# Side-chain swaps in a minibinder against a hemerythrin domain-containing protein

The binder covers a surface built from neighboring helices and a connecting loop on its target, a bacterial hemerythrin domain-containing protein. Methionines and other nonpolar residues lie there alongside histidine, glutamine, lysine and arginine. The binder, 91 residues long, faces this surface with four strands and a loop.

Target sequence: MLISDFLKDQHGHCDRLFAAAEQAVERGDWTQARQSSDAFIRDTLHHFQIEEEALFPALEQAMGHSQGPTQVMRMEHSDMRQLIEDLQQAIQQQDRNAFAGHCDTLMIMLQQHNAKEEQILYLMADRMLDDQAEQLIQQFSQQPSQDGTAA

Starting binder sequence: SLSDYIEKAARFAYQEGDDVVISVLFRTKKGNIFEVILKYDLKDPTTADVKSKNIDRPEDPKIEILPLKGGADDAINVLKKAIKKFIEEND

Co-folded model of the target and the binder:
Amino acid sequence: MLISDFLKDQHGHCDRLFAAAEQAVERGDWTQARQSSDAFIRDTLHHFQIEEEALFPALEQAMGHSQGPTQVMRMEHSDMRQLIEDLQQAIQQQDRNAFAGHCDTLMIMLQQHNAKEEQILYLMADRMLDDQAEQLIQQFSQQPSQDGTAA
Amino acid sequence: SLSDYIEKAARFAYQEGDDVVISVLFRTKKGNIFEVILKYDLKDPTTADVKSKNIDRPEDPKIEILPLKGGADDAINVLKKAIKKFIEEND
């Protein structure tokens, strides 16, 4: 399995959760909107974490610097974390107008961010980190995403 | 034009202290992946440091100091020329 395949699959998963939250808000189903948005938030933040803690350091070590794409990706993660907090508040308050505004902004940022990763950054990772791919994917899979259940 | 050689590209720009960093990561139609990074001092934007590499040989960068004749406004044009030259020499 390629690094790109694993991480792109996580993008698709998060996209489906985001769409489910949007659809629930559009029909006024705030119970489903909360459930879908909580899952979206949890899984998106976990995706950012595995990139920041495993993927980006491995790329930076392979490139010999940290002043390129990974710095911008971390900054975009930080910006999107703030929008995710705003989205969460809109859901909690059942504020359809605030949700729609935050959702539009976040959708654009995610699409542009994910496109840079899928079209070039993950392909660079597949090439530069080929010898580490199995180990990295195993590490990605072992980080707790939702309930940290092993007690 | 650069579109004749490049399949996909992404530009990454940020400021770190007084340094402006513009990085382009791109894949050529021949399948090479290159990184070109331009960095200049916001307080004295008269030259740019340009570092270019093939990601398959990351330890072998091309390092240049290039003039910014129009100051900071010239940075994108200087970057595009450096990308084209690097493709011509290494693709």

All structures here are predictions, and every effect on binding is a computed judgment of the modelled interface rather than a measurement. Each mutant is made from and compared with the reference, meaning the best design so far, which at first is the starting binder.

1. Swapping phenylalanine 12 to leucine and glutamate 16 to tyrosine is computed to be strongly unfavorable. In the reference's first strand, Phe12 rests against target Pro69, Val72, Met73 and Lys116, while Glu16 hydrogen-bonds to target Gln67. The mutant cannot be placed reliably. Leucine may cover the patch less fully than a ring, but either swap could be responsible.

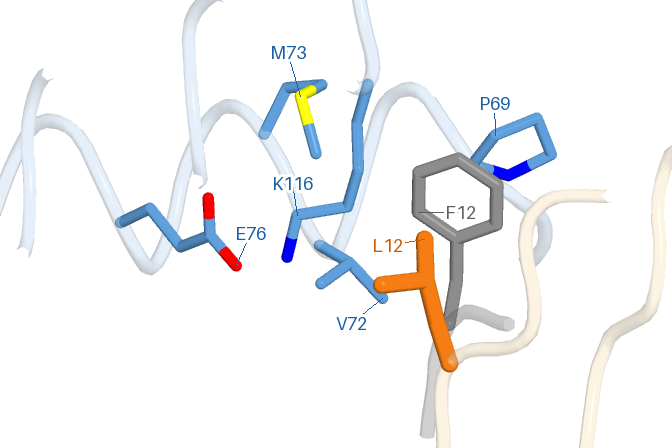
Phenylalanine 12 to leucine near target Pro69, Val72, Met73 and Lys116, with the old side chain gray, the new one orange and target residues blue. In every panel, a dashed line is a polar contact in that particular model; a bond that most other predictions lack is treated as absent in the text.

2. With phenylalanine 12 to tyrosine and tyrosine 14 to arginine, the mutant underperforms badly in silico. Binder Tyr14, also in the first strand, ordinarily lies against target Gln67, Gln71, Val72 and Met75 and hydrogen-bonds to the Gln67 backbone. The new pose is uncertain, though an added hydroxyl and a charge could each disturb the rings' nonpolar packing.

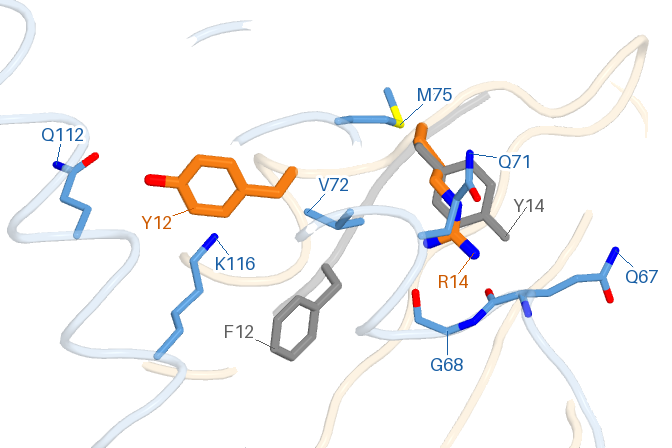
Phenylalanine 12 to tyrosine and tyrosine 14 to arginine, overlaid on the reference pose near target Gln67, Val72, Met75 and Lys116.

3. Serine 23 to leucine is computed to be highly unfavorable. This second-strand serine only grazes target Gly68 and Pro69. Leucine presses against both, but binder Tyr14 loses target Met75, Leu25 loses target Leu121, and Glu35 loses its hydrogen bond to target His65. The extra bulk may unseat the surrounding strands.

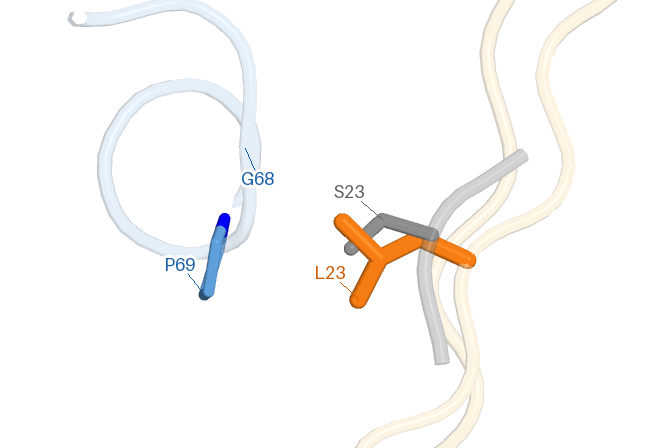
Serine 23 to leucine beside target Gly68 and Pro69.

4. Glutamate 35 to leucine outperforms in silico and becomes the reference. From the third strand, glutamate touches target Met63 and hydrogen-bonds to His65, whereas leucine settles against target Pro69. Binder Tyr14 and Lys53 also lose hydrogen bonds to the target backbone. Replacing a charge with a nonpolar side chain beside the proline ring apparently outweighs these losses.

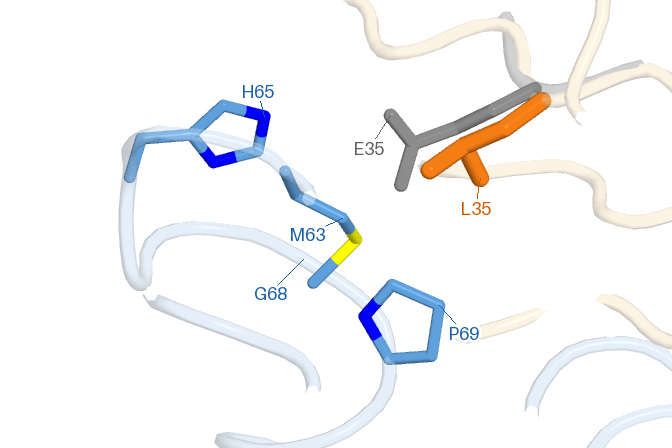
Glutamate 35 to leucine among target Met63, His65, Gly68 and Pro69.

5. Changing phenylalanine 26 to aspartate is computed to be very unfavorable. The second-strand phenylalanine hardly reaches target Ile120, and aspartate makes no lasting contact, so direct interactions explain little. The ring may instead support the binder's own fold.

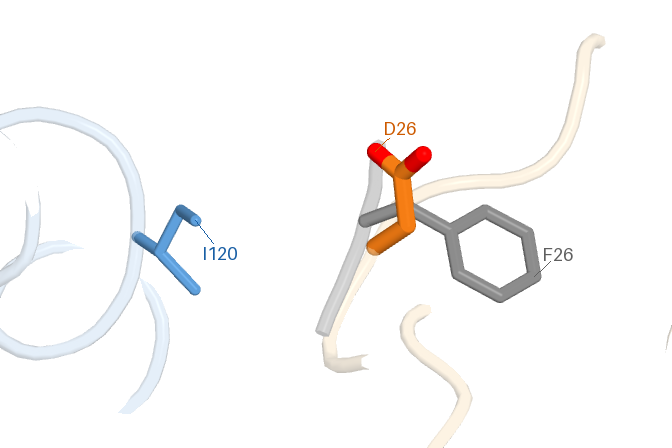
Phenylalanine 26 to aspartate, shown with target Ile120.

6. The mutant carrying isoleucine 33 to glutamine underperforms by a wide margin in silico. Ile33, in the third strand, lies against target Leu123 and Arg127. Glutamine keeps Arg127 but trades Leu123 for Met124, and binder Leu25 loses target Leu121. A polar amide probably suits this stretch of helix less well than a branched hydrocarbon.

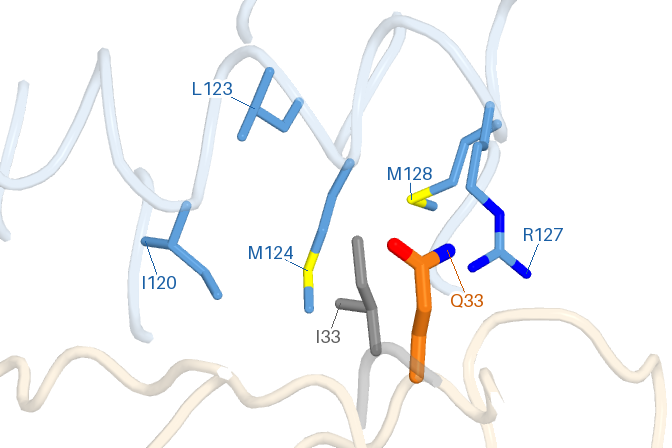
Isoleucine 33 to glutamine facing target Leu123, Met124 and Arg127.

7. Serine 23 to leucine, now in the presence of binder Leu35, is again computed to be strongly unfavorable. Serine skims target Gln67, Gly68 and Pro69, and the mutant has no dependable pose. The same outcome in both backgrounds suggests there is little room opposite this loop.

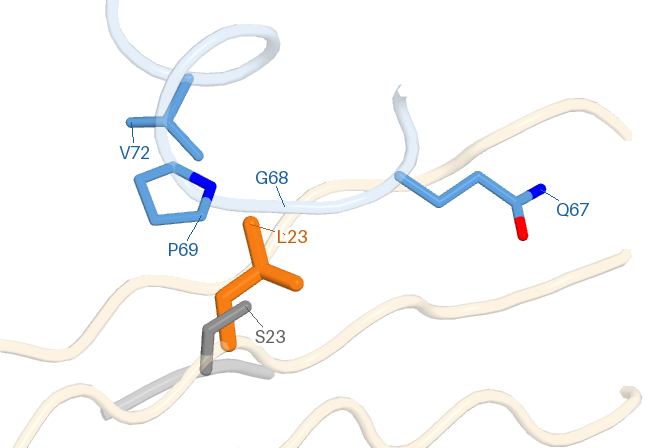
Serine 23 to leucine, overlaid on the reference pose beside target Gln67, Gly68, Pro69 and Val72.

8. Arginine 27 to lysine is computed to be favorable and is carried forward. Both side chains place a positive charge from the second strand near target Arg127, so the contacts do not explain the gain. The smaller charged group of lysine may be easier to accommodate there.

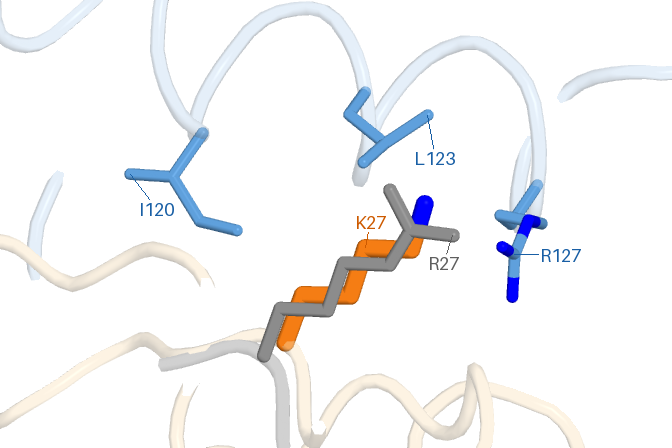
Arginine 27 to lysine near target Ile120, Leu123 and Arg127.

9. Combining glutamate 16 to serine with leucine 25 to aspartate gives a mutant that greatly underperforms in silico. Glu16 by now only brushes target Gln67, while Leu25, in the second strand, nestles among target Ile120, Leu121 and Met124. No trustworthy pose emerges. Burying a carboxylate in that nonpolar cluster is the likelier cause, although neither swap is tested alone.

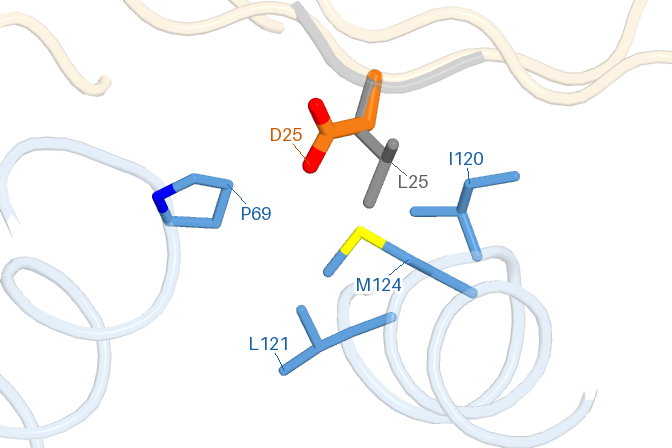
Leucine 25 to aspartate, overlaid on the reference pose among target Pro69, Ile120, Leu121 and Met124.

10. Together, arginine 11 to valine and lysine 53 to tyrosine outperform in silico, and both enter the reference. Binder position 11 stays at the fringe of target Lys116. In the fourth strand, Lys53 has no persistent partner, but tyrosine lies against target Met63 and His65 and hydrogen-bonds to the histidine. Binder Phe12 also gains target Ile120, and Lys27 no longer sits close to target Arg127. The new ring is a plausible source of the gain, but valine may contribute.

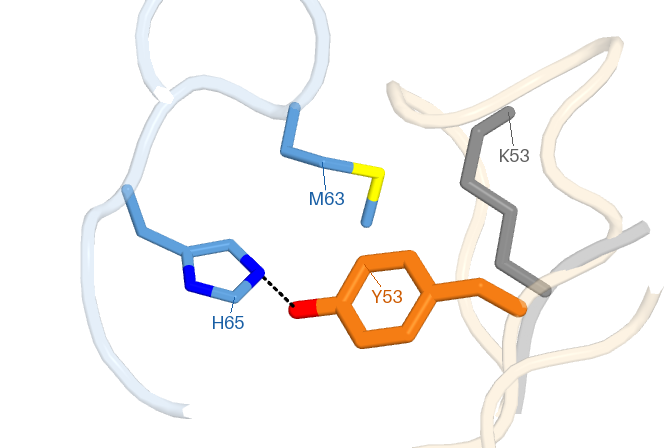
Lysine 53 to tyrosine beside target Met63 and His65.

11. Isoleucine 55 to valine is computed to be roughly neutral, so the reference keeps isoleucine. The shorter loop residue retains target Met124 and Met128 but loses Arg127, while binder Pro58 picks up target Ala62. Nonpolar contact with the methionines seems sufficient here.

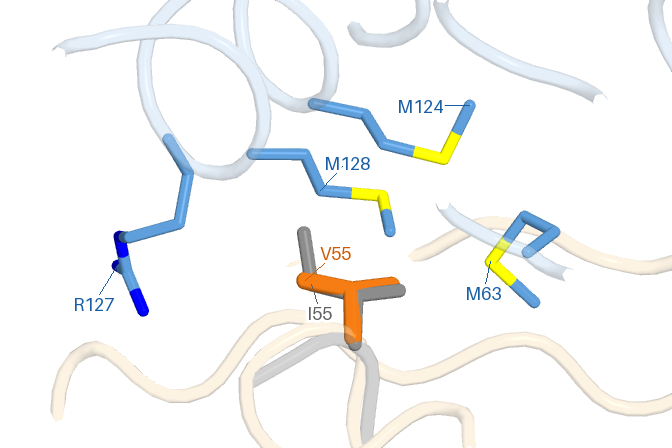
Isoleucine 55 to valine among target Met63, Met124, Arg127 and Met128.

12. Swapping phenylalanine 12 to glutamate and phenylalanine 26 to asparagine is computed to be severely unfavorable. Glu12 forms a salt bridge with target Lys116, but loses target Pro69, Met73 and Ile120 and approaches the like charge of Glu76. Binder Asn26 has no stable target contact. Lost packing and repulsion may outweigh the salt bridge, though removing Phe26 is already costly by itself in mutant 5.

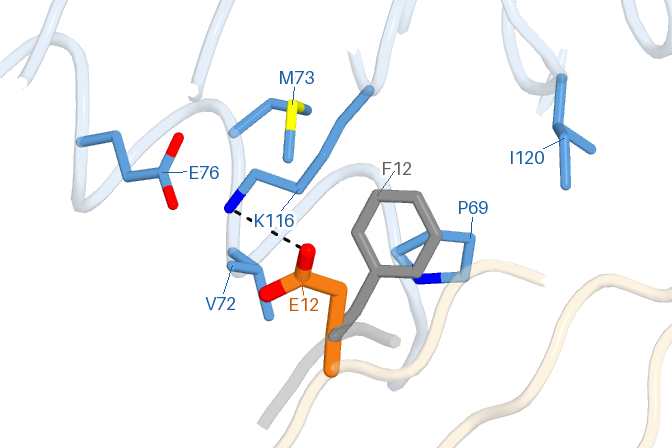
Phenylalanine 12 to glutamate near target Pro69, Val72, Met73, Glu76 and Lys116.

13. Lysine 8 to threonine about matches the reference in silico and is not kept. This first-strand position exchanges packing against target Leu123 for a hydrogen bond to the backbone of target Gln119, apparently an even trade.

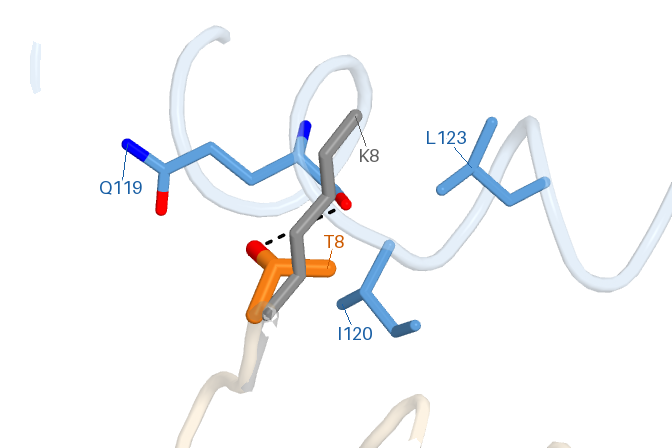
Lysine 8 to threonine beside target Gln119, Ile120 and Leu123.

14. Little computed change follows from alanine 10 to tyrosine, and alanine stays. From the first strand, alanine touches target Lys116, and the ring extends to Gln119 and Ile120 as well. Binder Tyr53 and Asp56 meanwhile lose packing against target His65 and Arg127, respectively, which may cancel any benefit.

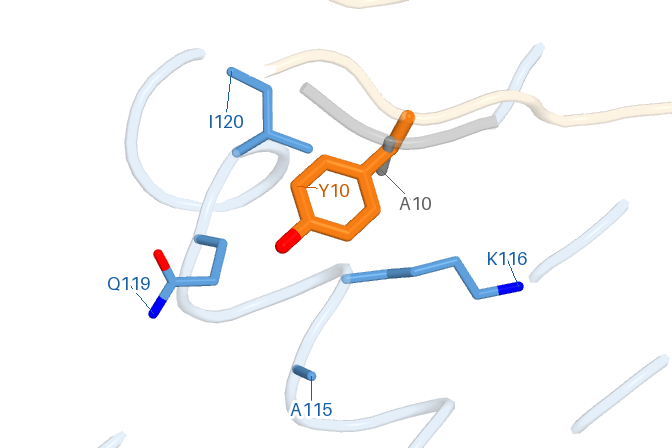
Alanine 10 to tyrosine facing target Ala115, Lys116, Gln119 and Ile120.

15. Tyrosine 53 to phenylalanine is computed to be about neutral, leaving the reference unchanged. The ring still covers target Met63 and His65 without the hydrogen bond. The hydroxyl therefore seems dispensable, although new contacts, including binder Lys51 against target His65, may compensate.

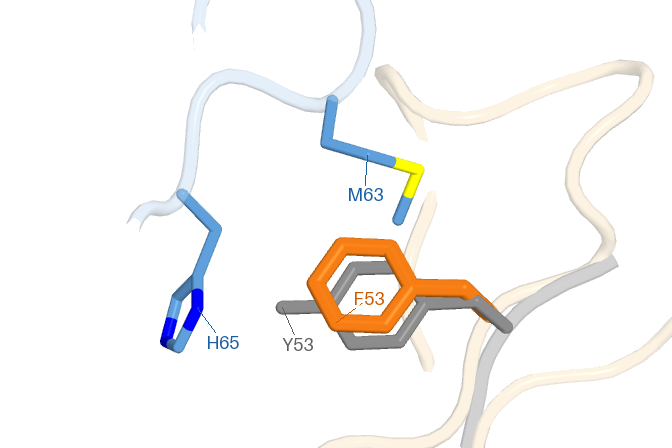
Tyrosine 53 to phenylalanine beside target Met63 and His65.

16. A mutant with lysine 8 to threonine and lysine 27 to leucine performs much like the reference in silico and is set aside. Thr8 makes only glancing contact with target Gln119, Ile120 and Leu123. Leu27, like the lysine it replaces, scarcely meets the target, which may explain the tolerance.

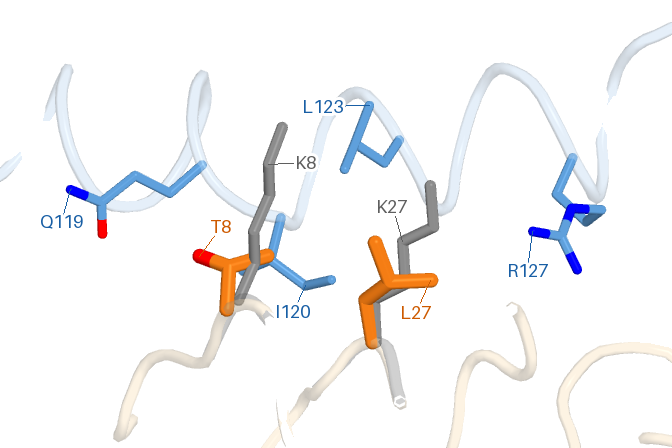
Lysine 8 to threonine and lysine 27 to leucine near target Gln119, Ile120, Leu123 and Arg127.

17. Alanine 13 to tyrosine with tyrosine 53 to tryptophan is computed to make little difference, and neither is retained. Binder position 13 only grazes target Val72 with either side chain. Tryptophan keeps the packing against target Met63 and His65, consistent with a site that accepts various aromatic rings.

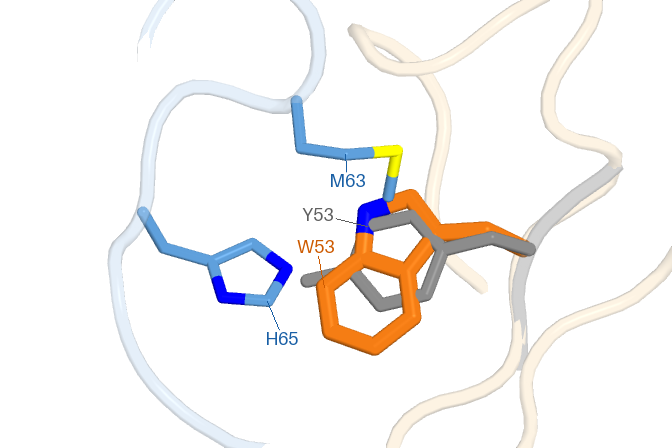
Tyrosine 53 to tryptophan beside target Met63 and His65.

18. Pairing alanine 13 to glycine with lysine 39 to arginine comes out about level in silico, so the reference stands. Gly13 remains marginal to target Val72. In the third strand, arginine turns a faint contact with target Gln67 into a hydrogen bond, which may add little where water competes for the same groups.

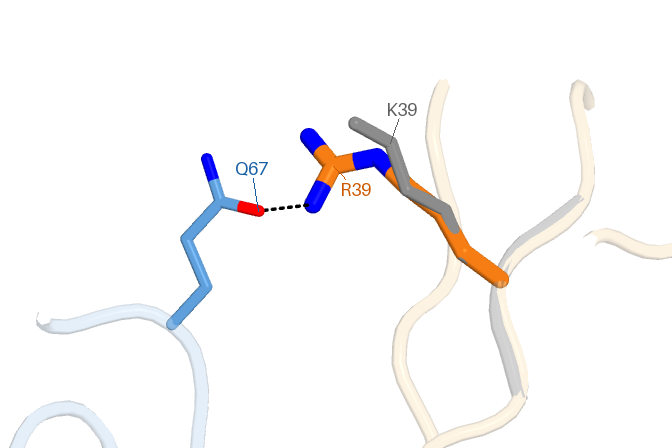
Lysine 39 to arginine beside target Gln67.

The best design overall is mutant 10, which far outperforms the starting binder in silico. It carries arginine 11 to valine, arginine 27 to lysine, glutamate 35 to leucine and lysine 53 to tyrosine, and its interface is predicted with confidence.

Final binder sequence: SLSDYIEKAAVFAYQEGDDVVISVLFKTKKGNIFLVILKYDLKDPTTADVKSYNIDRPEDPKIEILPLKGGADDAINVLKKAIKKFIEEND

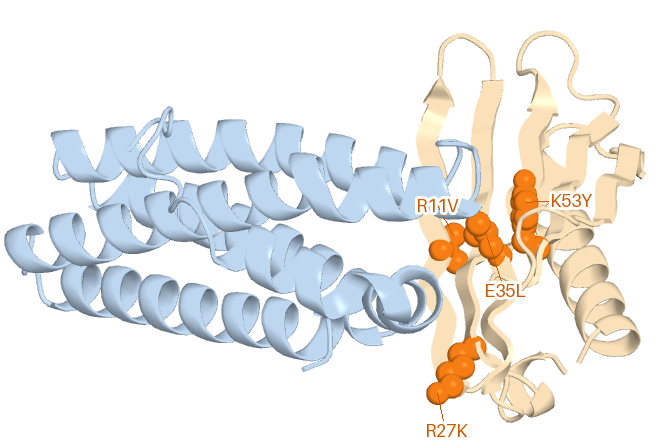
The final complex, with the target pale blue, the binder pale orange and side chains that differ from the start as orange spheres.

Against this target, the predictions favor a largely nonpolar binder face. Aromatic Phe12 and Tyr14 cover the target helix around Val72, and aliphatic Leu35 meets target Pro69. Binder Leu25 and Ile33, with isoleucine or valine at 55, cover the target from Ile120 to Met128. An aromatic ring at binder position 53 suits target Met63 and His65, with tyrosine, phenylalanine and tryptophan faring similarly. Target Arg127 takes a salt bridge from binder Asp56 and a backbone hydrogen bond from Gly31, though no swap tests either.

The predictions also favor keeping the binder's small Ser23 and its Phe26, despite their scant contact with the target. They argue against polar or charged replacements at binder positions 26, 33 and 35 and, on the less certain evidence of paired swaps, at 12, 14 and 25. Positions 8, 10, 13 and 39 tolerate the swaps tried, but extra contacts there bring no clear gain in predicted binding.